# Nanobody mutations at a strand-and-loop surface of ribosomal protein uS17

A leucine in a loop of bacterial small ribosomal subunit protein uS17 offers a hydrophobic foothold on an otherwise highly charged target. Beside it lie valines and glycines, bordered by arginines, lysines and an aspartate. The binder is a nanobody (VHH) that meets this surface with its three CDR loops and part of its framework.

Target sequence: MSGATSKKPRVLKGVVVSNKMQKTIVVRVDRLKKHPKYLKYMKISHRFKAHDEKNEAGLGDIVLIRETKPISKEKRWILAQVLTRAGRTAEETETV

Starting nanobody: QVQLVESGGALVQPGGSLRLSCAASGFTDGILVDSWYRQAPGKEREWVAAIAVDDGSTSYEDSVKGRFTISRDDARNTVYLQMNSLKPEDTAVYYCARLVYEDDEYKYYWGQGTQVTVSS

The predicted pose of the binder on its target:
Amino acid sequence: MSGATSKKPRVLKGVVVSNKMQKTIVVRVDRLKKHPKYLKYMKISHRFKAHDEKNEAGLGDIVLIRETKPISKEKRWILAQVLTRAGRTAEETETV
Amino acid sequence: QVQLVESGGALVQPGGSLRLSCAASGFTDGILVDSWYRQAPGKEREWVAAIAVDDGSTSYEDSVKGRFTISRDDARNTVYLQMNSLKPEDTAVYYCARLVYEDDEYKYYWGQGTQVTVSS
Repeated sequence: MSGATSKKPRVLKGVVVSNKMQKTIVVRVDRLKKHPKYLKYMKISHRFKAHDEKNEAGLGDIVLIRETKPISKEKRWILAQVLTRAGRTAEETETV
Repeated sequence: QVQLVESGGALVQPGGSLRLSCAASGFTDGILVDSWYRQAPGKEREWVAAIAVDDGSTSYEDSVKGRFTISRDDARNTVYLQMNSLKPEDTAVYYCARLVYEDDEYKYYWGQGTQVTVSS
């Protein structure tokens, strides 16, 4: 197996912040990164366009997206899984 | 000790307008998406509108486009839903929801709801 360029597709966990386009969602991915200078964790955020073939993810859903070959100029990710659907999880009712 | 409190729900005639408010308290940072949902009697809770906190992008459910507007006032820690041209089909309990990234997790917080009734 060629190991030099072969790597597993990245999977990122994020939140759908737009689903305005057919079969396309925008997913915001946040992570914490420790900054040595400030001695604190800092939040870093990126937005990704992902393909949602079945239009199954809605705004505010928590999802996994997976890296893929470019589907278009800006779309290199696909919806892998909806982890939590916004607003409809009765088992996860109000926690406040 | 975070809290979301909706207000502004009322009885209105068809064609009328209401402005809902969602006062937020106790949140520090990591706020990602503020949303409004609604639940009519005997129905599932449905998404109505959302606003992304970082760039102000909005999205609306098709049946409310052009009639409802979501907005935020950061200085007052308040989220609004301006509802115009109200229809009987808009009758529901309206819930404010806030999605937060905290403790390396994405978490949803919900208000208790405010009743909107559109009836002649």

All structures and binding outcomes here are predicted by computer from a modelled interface, and none is measured. Residues are numbered sequentially along each chain, not by an antibody scheme. Each round compares one nanobody mutation with the baseline, meaning the best design up to that point.

## Round 1: T58V

T58V leaves computed binding essentially unchanged, and the baseline keeps threonine. Thr58 in CDR2 only grazes target Lys20, and valine makes no lasting contact. Exchanging a hydroxyl for a methyl group probably matters little in a side chain so loosely involved.

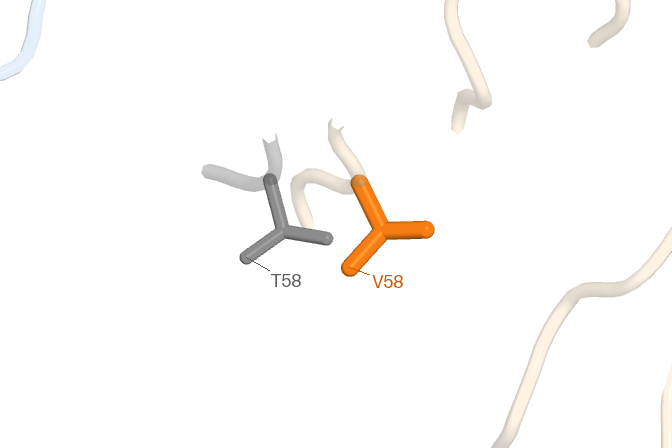
T58V is shown with the old side chain in gray and the new in orange; target residues, blue in close-ups, are too distant to be drawn here. Each close-up shows one of several predicted models, with close polar atoms joined by dashes; the description keeps to bonds found in a majority of the models.

## Round 2: L32Y

Predicted affinity falls with L32Y, so the mutation is dropped. The nanobody's Leu32, in CDR1, rests against target Arg28, whose hydrocarbon stem can partner an aliphatic side chain. The tyrosine variant cannot be placed reliably on the target. A rigid aromatic ring may be too bulky for this spot.

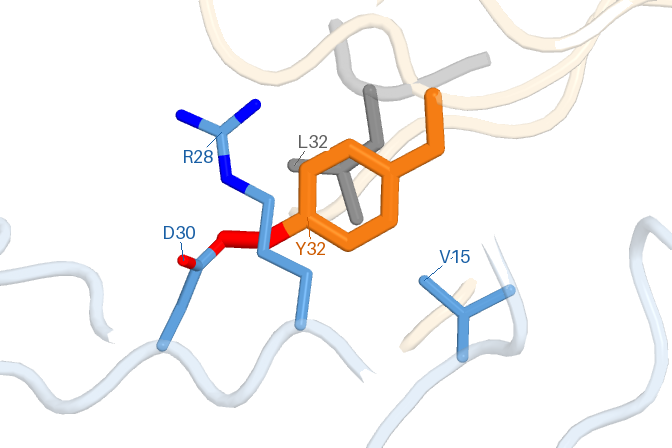
L32Y is shown with target Val15, Arg28 and Asp30.

## Round 3: Y106D

Y106D is expected to reduce affinity and is not kept. Tyr106 in CDR3 lies across target Lys13, Gly14, Val15, Asp30 and Ile62, and hydrogen-bonds to both the side chain and the backbone of Asp30. The variant's binding geometry is uncertain, but aspartate presumably gives up that broad coverage while bringing a negative charge toward another.

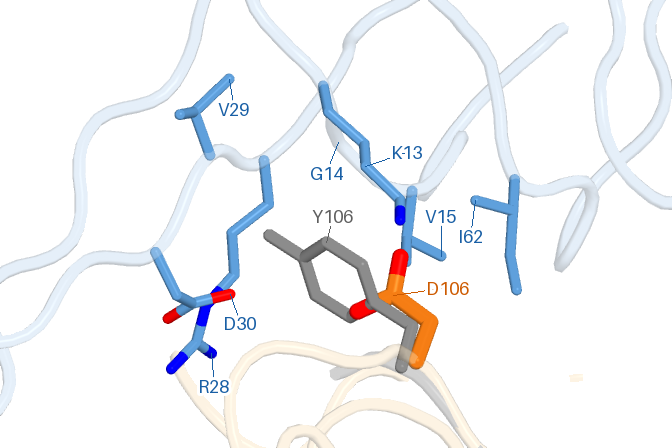
The Y106D variant is laid onto the earlier design's pose, near target Lys13, Val15, Asp30 and Ile62.

## Round 4: Y106W

Y106W also comes out behind in the prediction, and tyrosine stays. No dependable arrangement of the complex emerges. Tryptophan preserves an aromatic face but is wider and lacks the phenolic hydroxyl, which suggests that aromatic character alone cannot reproduce tyrosine's fit against target Gly14, Val15 and Asp30.

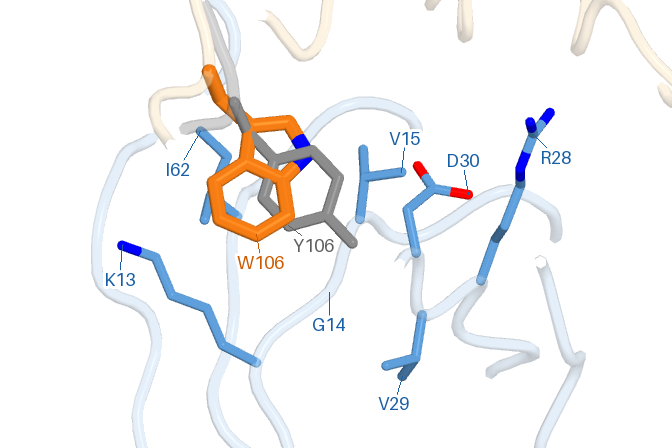
Y106W appears beside target Gly14, Val15, Asp30 and Ile62.

## Round 5: Y106E

With Y106E, computed binding goes down, leaving the baseline as it is. Glutamate reaches farther than aspartate but would likewise set a carboxylate near target Asp30, although its actual placement is unresolved. Together, the three replacements suggest that this patch favors tyrosine's particular pairing of a flat ring and a hydrogen-bond donor.

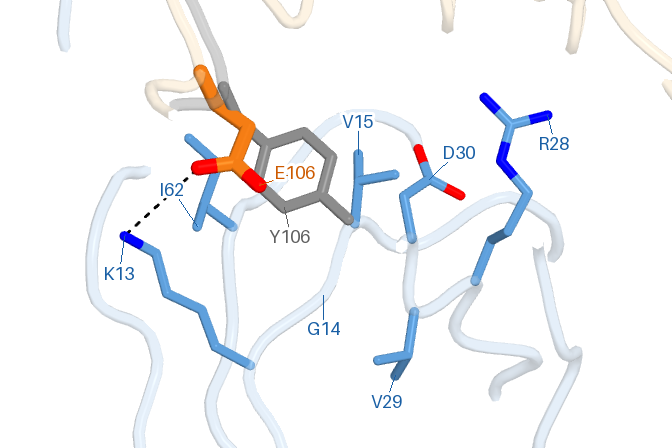
Target Lys13, Val15, Asp30 and Ile62 surround the site of Y106E.

## Round 6: Y108I

The Y108I variant is predicted to bind more weakly and is set aside. Tyr108 in CDR3 touches target Gly60 and Ala86 and hydrogen-bonds to the Gly60 backbone. The model gives no trustworthy placement with isoleucine, whose shorter, nonpolar side chain could not supply that bond. Its loss is a plausible cause.

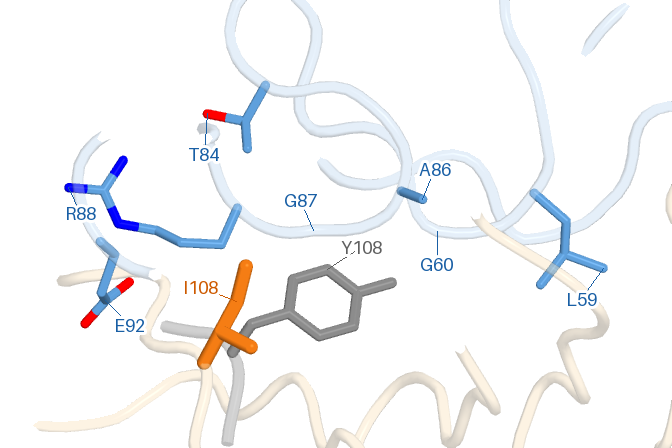
Y108I is shown with target Leu59, Gly60, Ala86 and Gly87.

## Round 7: Y108R

Predicted affinity rises with Y108R, which enters the baseline. Arginine retains the hydrogen bond to the target's Gly60 backbone and the contact with Ala86, though not tyrosine's packing against Gly60. A long side chain ending in a donor appears to suit the position.

Elsewhere, nanobody Tyr37 gains a hydrogen bond to the backbone of target Ala86, while nanobody Trp47 and Ala52 meet target Gly87 and Val17, respectively. Part of the benefit may therefore come from closer seating of the wider interface.

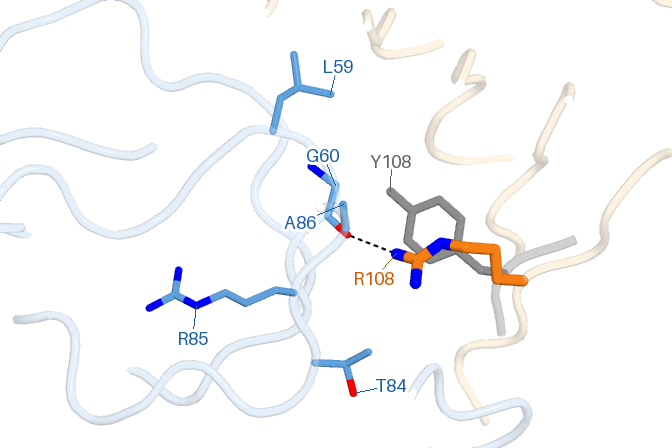
Y108R appears with target Gly60, Thr84, Arg85 and Ala86.

## Round 8: V33Y

V33Y sends computed binding sharply down and is rejected. Val33 in CDR1 sits against target Leu59 and Gly60, where glycine's lack of a side chain allows a close approach. The tyrosine variant has no well-defined binding mode, possibly because a space suited to valine cannot hold a ring.

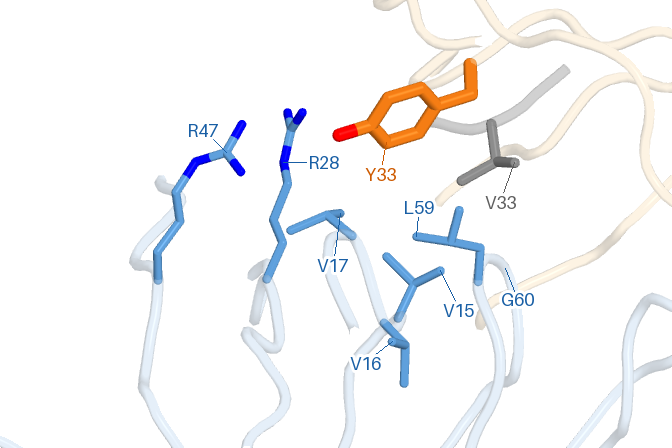
V33Y is shown among target Val15, Val17, Leu59 and Gly60.

## Round 9: Y101I

Y101I is expected to reduce affinity, so the baseline retains tyrosine. Tyr101 in CDR3 spreads over target Asp30, Arg31, Leu32 and Lys43 and hydrogen-bonds to the backbone of that leucine. Isoleucine keeps only the Asp30 contact.

Nanobody Tyr106 also loses its hydrogen bond to the target's Asp30 side chain, and nanobody Val33 parts from target Leu59. The ring thus seems both to cover its own patch and to steady other contacts.

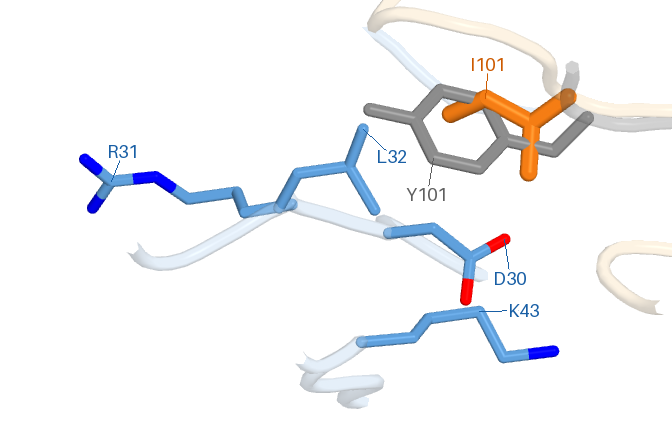
Y101I is shown with target Asp30, Arg31, Leu32 and Lys43.

## Round 10: L32I

L32I comes out ahead in the prediction and joins Y108R in the baseline. Isoleucine touches target Val15 and Arg28, just as leucine does in the preceding baseline. The backbone of nanobody Tyr101 gains a hydrogen bond to target Lys43, while nanobody Leu99 loses contact with target Gly60. The local contacts do not explain the gain, though branching nearer the backbone may adjust how the loops sit.

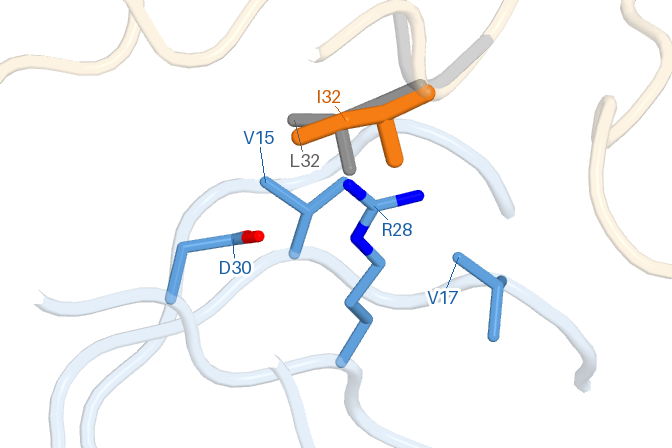
L32I appears beside target Val15, Val17, Arg28 and Asp30.

## Round 11: I32M

Predicted affinity falls with I32M, and isoleucine remains. Methionine still reaches target Val15 and Arg28, but target Lys43 loses both a salt bridge with nanobody Asp29 and its hydrogen bond to the nanobody's Tyr101 backbone. A flexible, unbranched chain may support the surrounding loops less well than compact isoleucine.

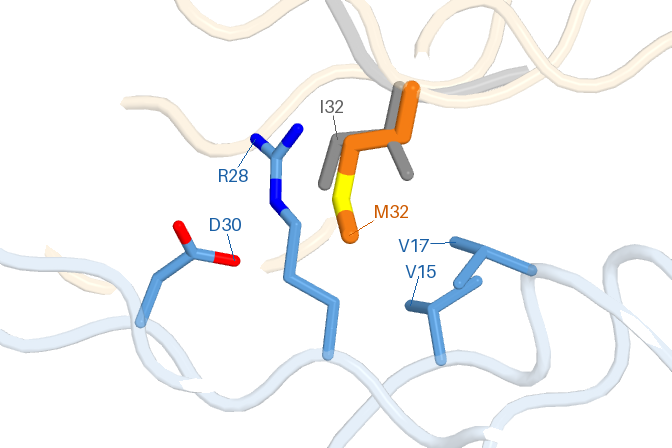
Target Val15, Val17, Arg28 and Asp30 are drawn around I32M.

## Round 12: S59I

The S59I variant is predicted to bind far more weakly and is discarded. The nanobody's Ser59, in CDR2, lies against the target's Leu59. A hydrophobic partner for that leucine looks reasonable, yet the variant cannot be positioned with any certainty. Isoleucine's branched bulk may crowd a close contact.

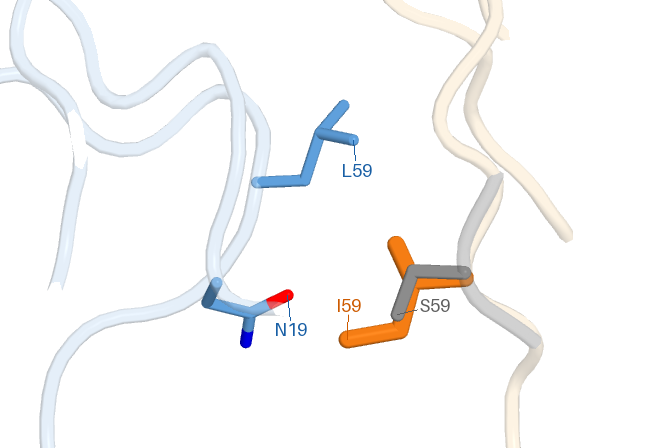
S59I is shown with target Asn19 and Leu59.

## Round 13: S57A

S57A makes no appreciable difference to predicted affinity and is not adopted. Ser57 in CDR2 only skims target Val17, Ser18, Lys20 and Leu59, and alanine brushes the same residues apart from Ser18. The serine hydroxyl apparently contributes little.

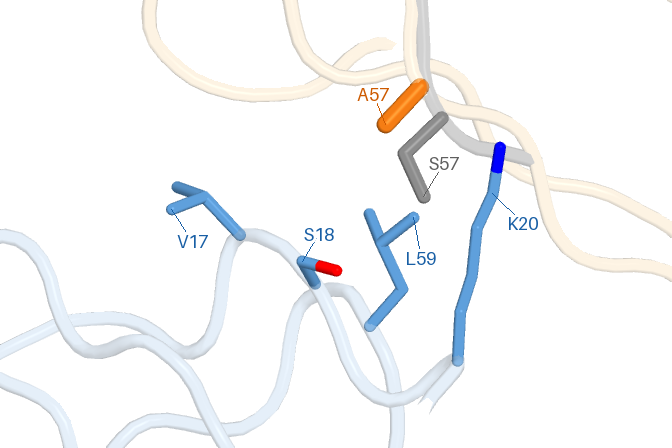
S57A appears near target Val17, Ser18, Lys20 and Leu59.

## Round 14: V33F

Computed binding drops steeply with V33F, so valine is retained. Where valine meets target Leu59 and Gly60, phenylalanine meets Val15, Val17 and Gly60, and the nanobody shifts position.

Nanobody Trp47 now reaches target Leu59, and nanobody Tyr101 hydrogen-bonds to the target backbone at Asp30 instead of Leu32. In CDR2, Ala52 and Ser59 lose their respective contacts with target Val17 and Leu59. As with tyrosine here, the ring seems too large for the original fit.

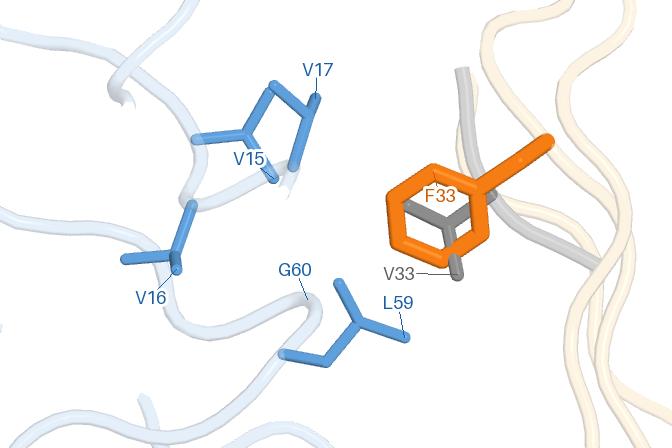
V33F is shown with target Val15, Val17, Leu59 and Gly60.

## Round 15: A50W

A50W comes out far behind in the prediction and is not carried forward. Ala50 in CDR2 makes only glancing contact with target Leu59. Tryptophan lies against target Val15, Val16, Val17 and Gly60, but in a displaced complex.

Nanobody Ile32 loses target Val15, and nanobody Val33 loses target Leu59 and Gly60. The indole probably takes up surface that CDR1 otherwise occupies, gaining its contacts at the expense of the overall fit.

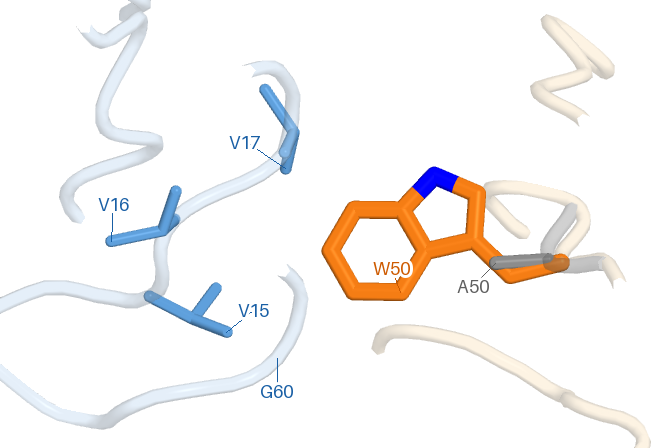
A50W is shown with the old binder laid onto the new pose, beside target Val15, Val16, Val17 and Gly60.

## Round 16: S59N

S59N is expected to reduce affinity, and serine stays. Asparagine preserves the contact with target Leu59 and adds a hydrogen bond to target Asn19, so the contacts do not account for the decline. One possibility is that the new bond fails to repay the cost of stripping water from the amide.

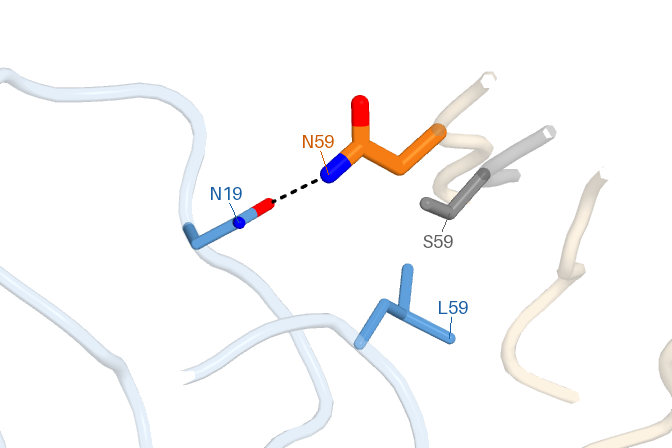
S59N appears alongside target Asn19 and Leu59.

## Round 17: S57Y

The S57Y variant is predicted to bind more tightly and becomes the baseline. In place of serine's marginal contacts, tyrosine settles against target Ser18, Asn19, Lys20 and Leu59, with hydrogen bonds to Asn19 and the Lys20 backbone. Since alanine is neutral here, the gain likely comes from reach: the ring spans a gap that small residues leave open and carries its hydroxyl to polar partners.

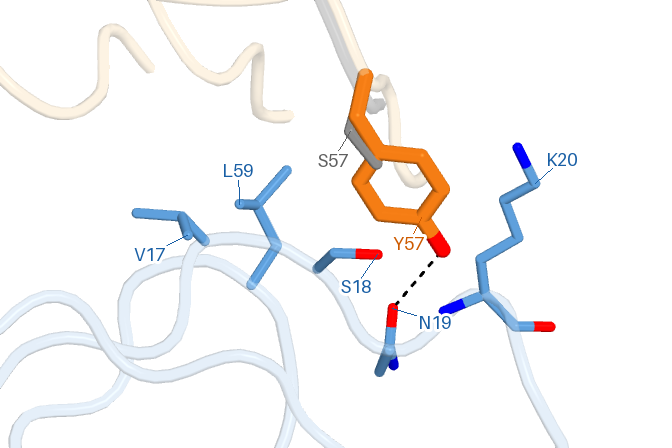
S57Y is shown with target Ser18, Asn19, Lys20 and Leu59.

## Round 18: S59D

Computed binding holds about level with S59D, and the baseline stands. Aspartate touches target Leu59 as serine does, although nanobody Val33 loses its contact with that leucine. The contacts leave unclear why aspartate is tolerated when the similarly sized asparagine is not. The comparison is also indirect, because only aspartate is tested alongside nanobody Tyr57.

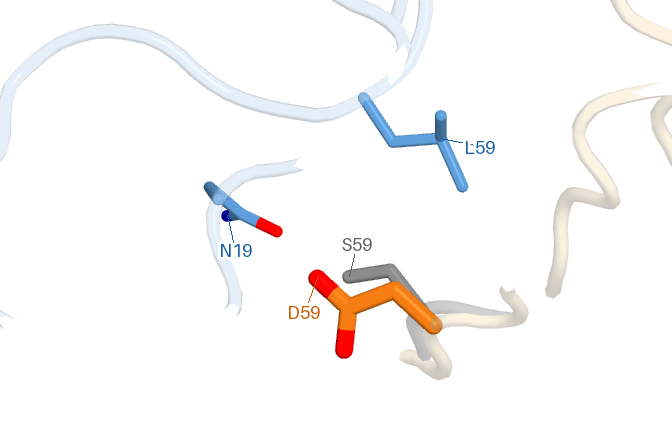
Target Asn19 and Leu59 are drawn next to S59D.

## The combined design: L32I/S57Y/Y108R

The best design overall carries L32I/S57Y/Y108R. Its predicted affinity is far above that of the starting nanobody, and its interface is modelled with confidence.

Final nanobody: QVQLVESGGALVQPGGSLRLSCAASGFTDGIIVDSWYRQAPGKEREWVAAIAVDDGYTSYEDSVKGRFTISRDDARNTVYLQMNSLKPEDTAVYYCARLVYEDDEYKRYWGQGTQVTVSS

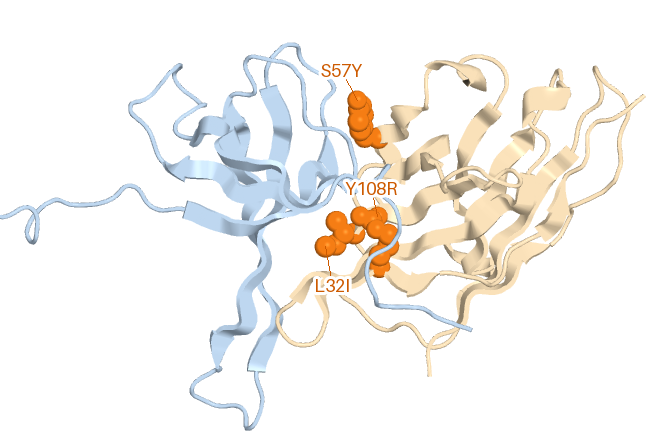
The whole final complex shows the target in pale blue, the nanobody in pale orange and the L32I/S57Y/Y108R side chains as orange spheres.

## What the predictions favor against uS17

The predictions favor tyrosines where a ring can cover the target and also form hydrogen bonds. Nanobody Tyr106 spans target Lys13 to Val15 and Ile62 while bonding to Asp30. Nanobody Tyr101 covers target Asp30 to Leu32 and Lys43, and nanobody Tyr57 engages target Ser18 to Lys20. At binder position 108, a long donor that reaches the target's Gly60 backbone is preferred, with arginine ahead of tyrosine.

Facing target Val15, Leu59 and Gly60, the predictions favor compact binder residues: isoleucine at 32, valine at 33, alanine at 50 and serine at 59, where aspartate is tolerated alongside Tyr57. Modelled salt bridges join nanobody Asp54 to target Arg28 and Arg47, and nanobody Asp29 to target Lys43. Framework residues Tyr37, Trp47 and Trp110 meet the target's C-terminal stretch. No round mutates these aspartates or framework residues, so their importance is untested.

The changes most strongly disfavored are aromatic rings at binder positions 33 and 50 and isoleucine at 59. The predictions also argue against tyrosine or methionine at 32, asparagine at 59, isoleucine at 101 or 108, and tryptophan or an acid at 106. They favor added bulk where it appears to bridge an open gap, and small side chains where the two proteins already sit close.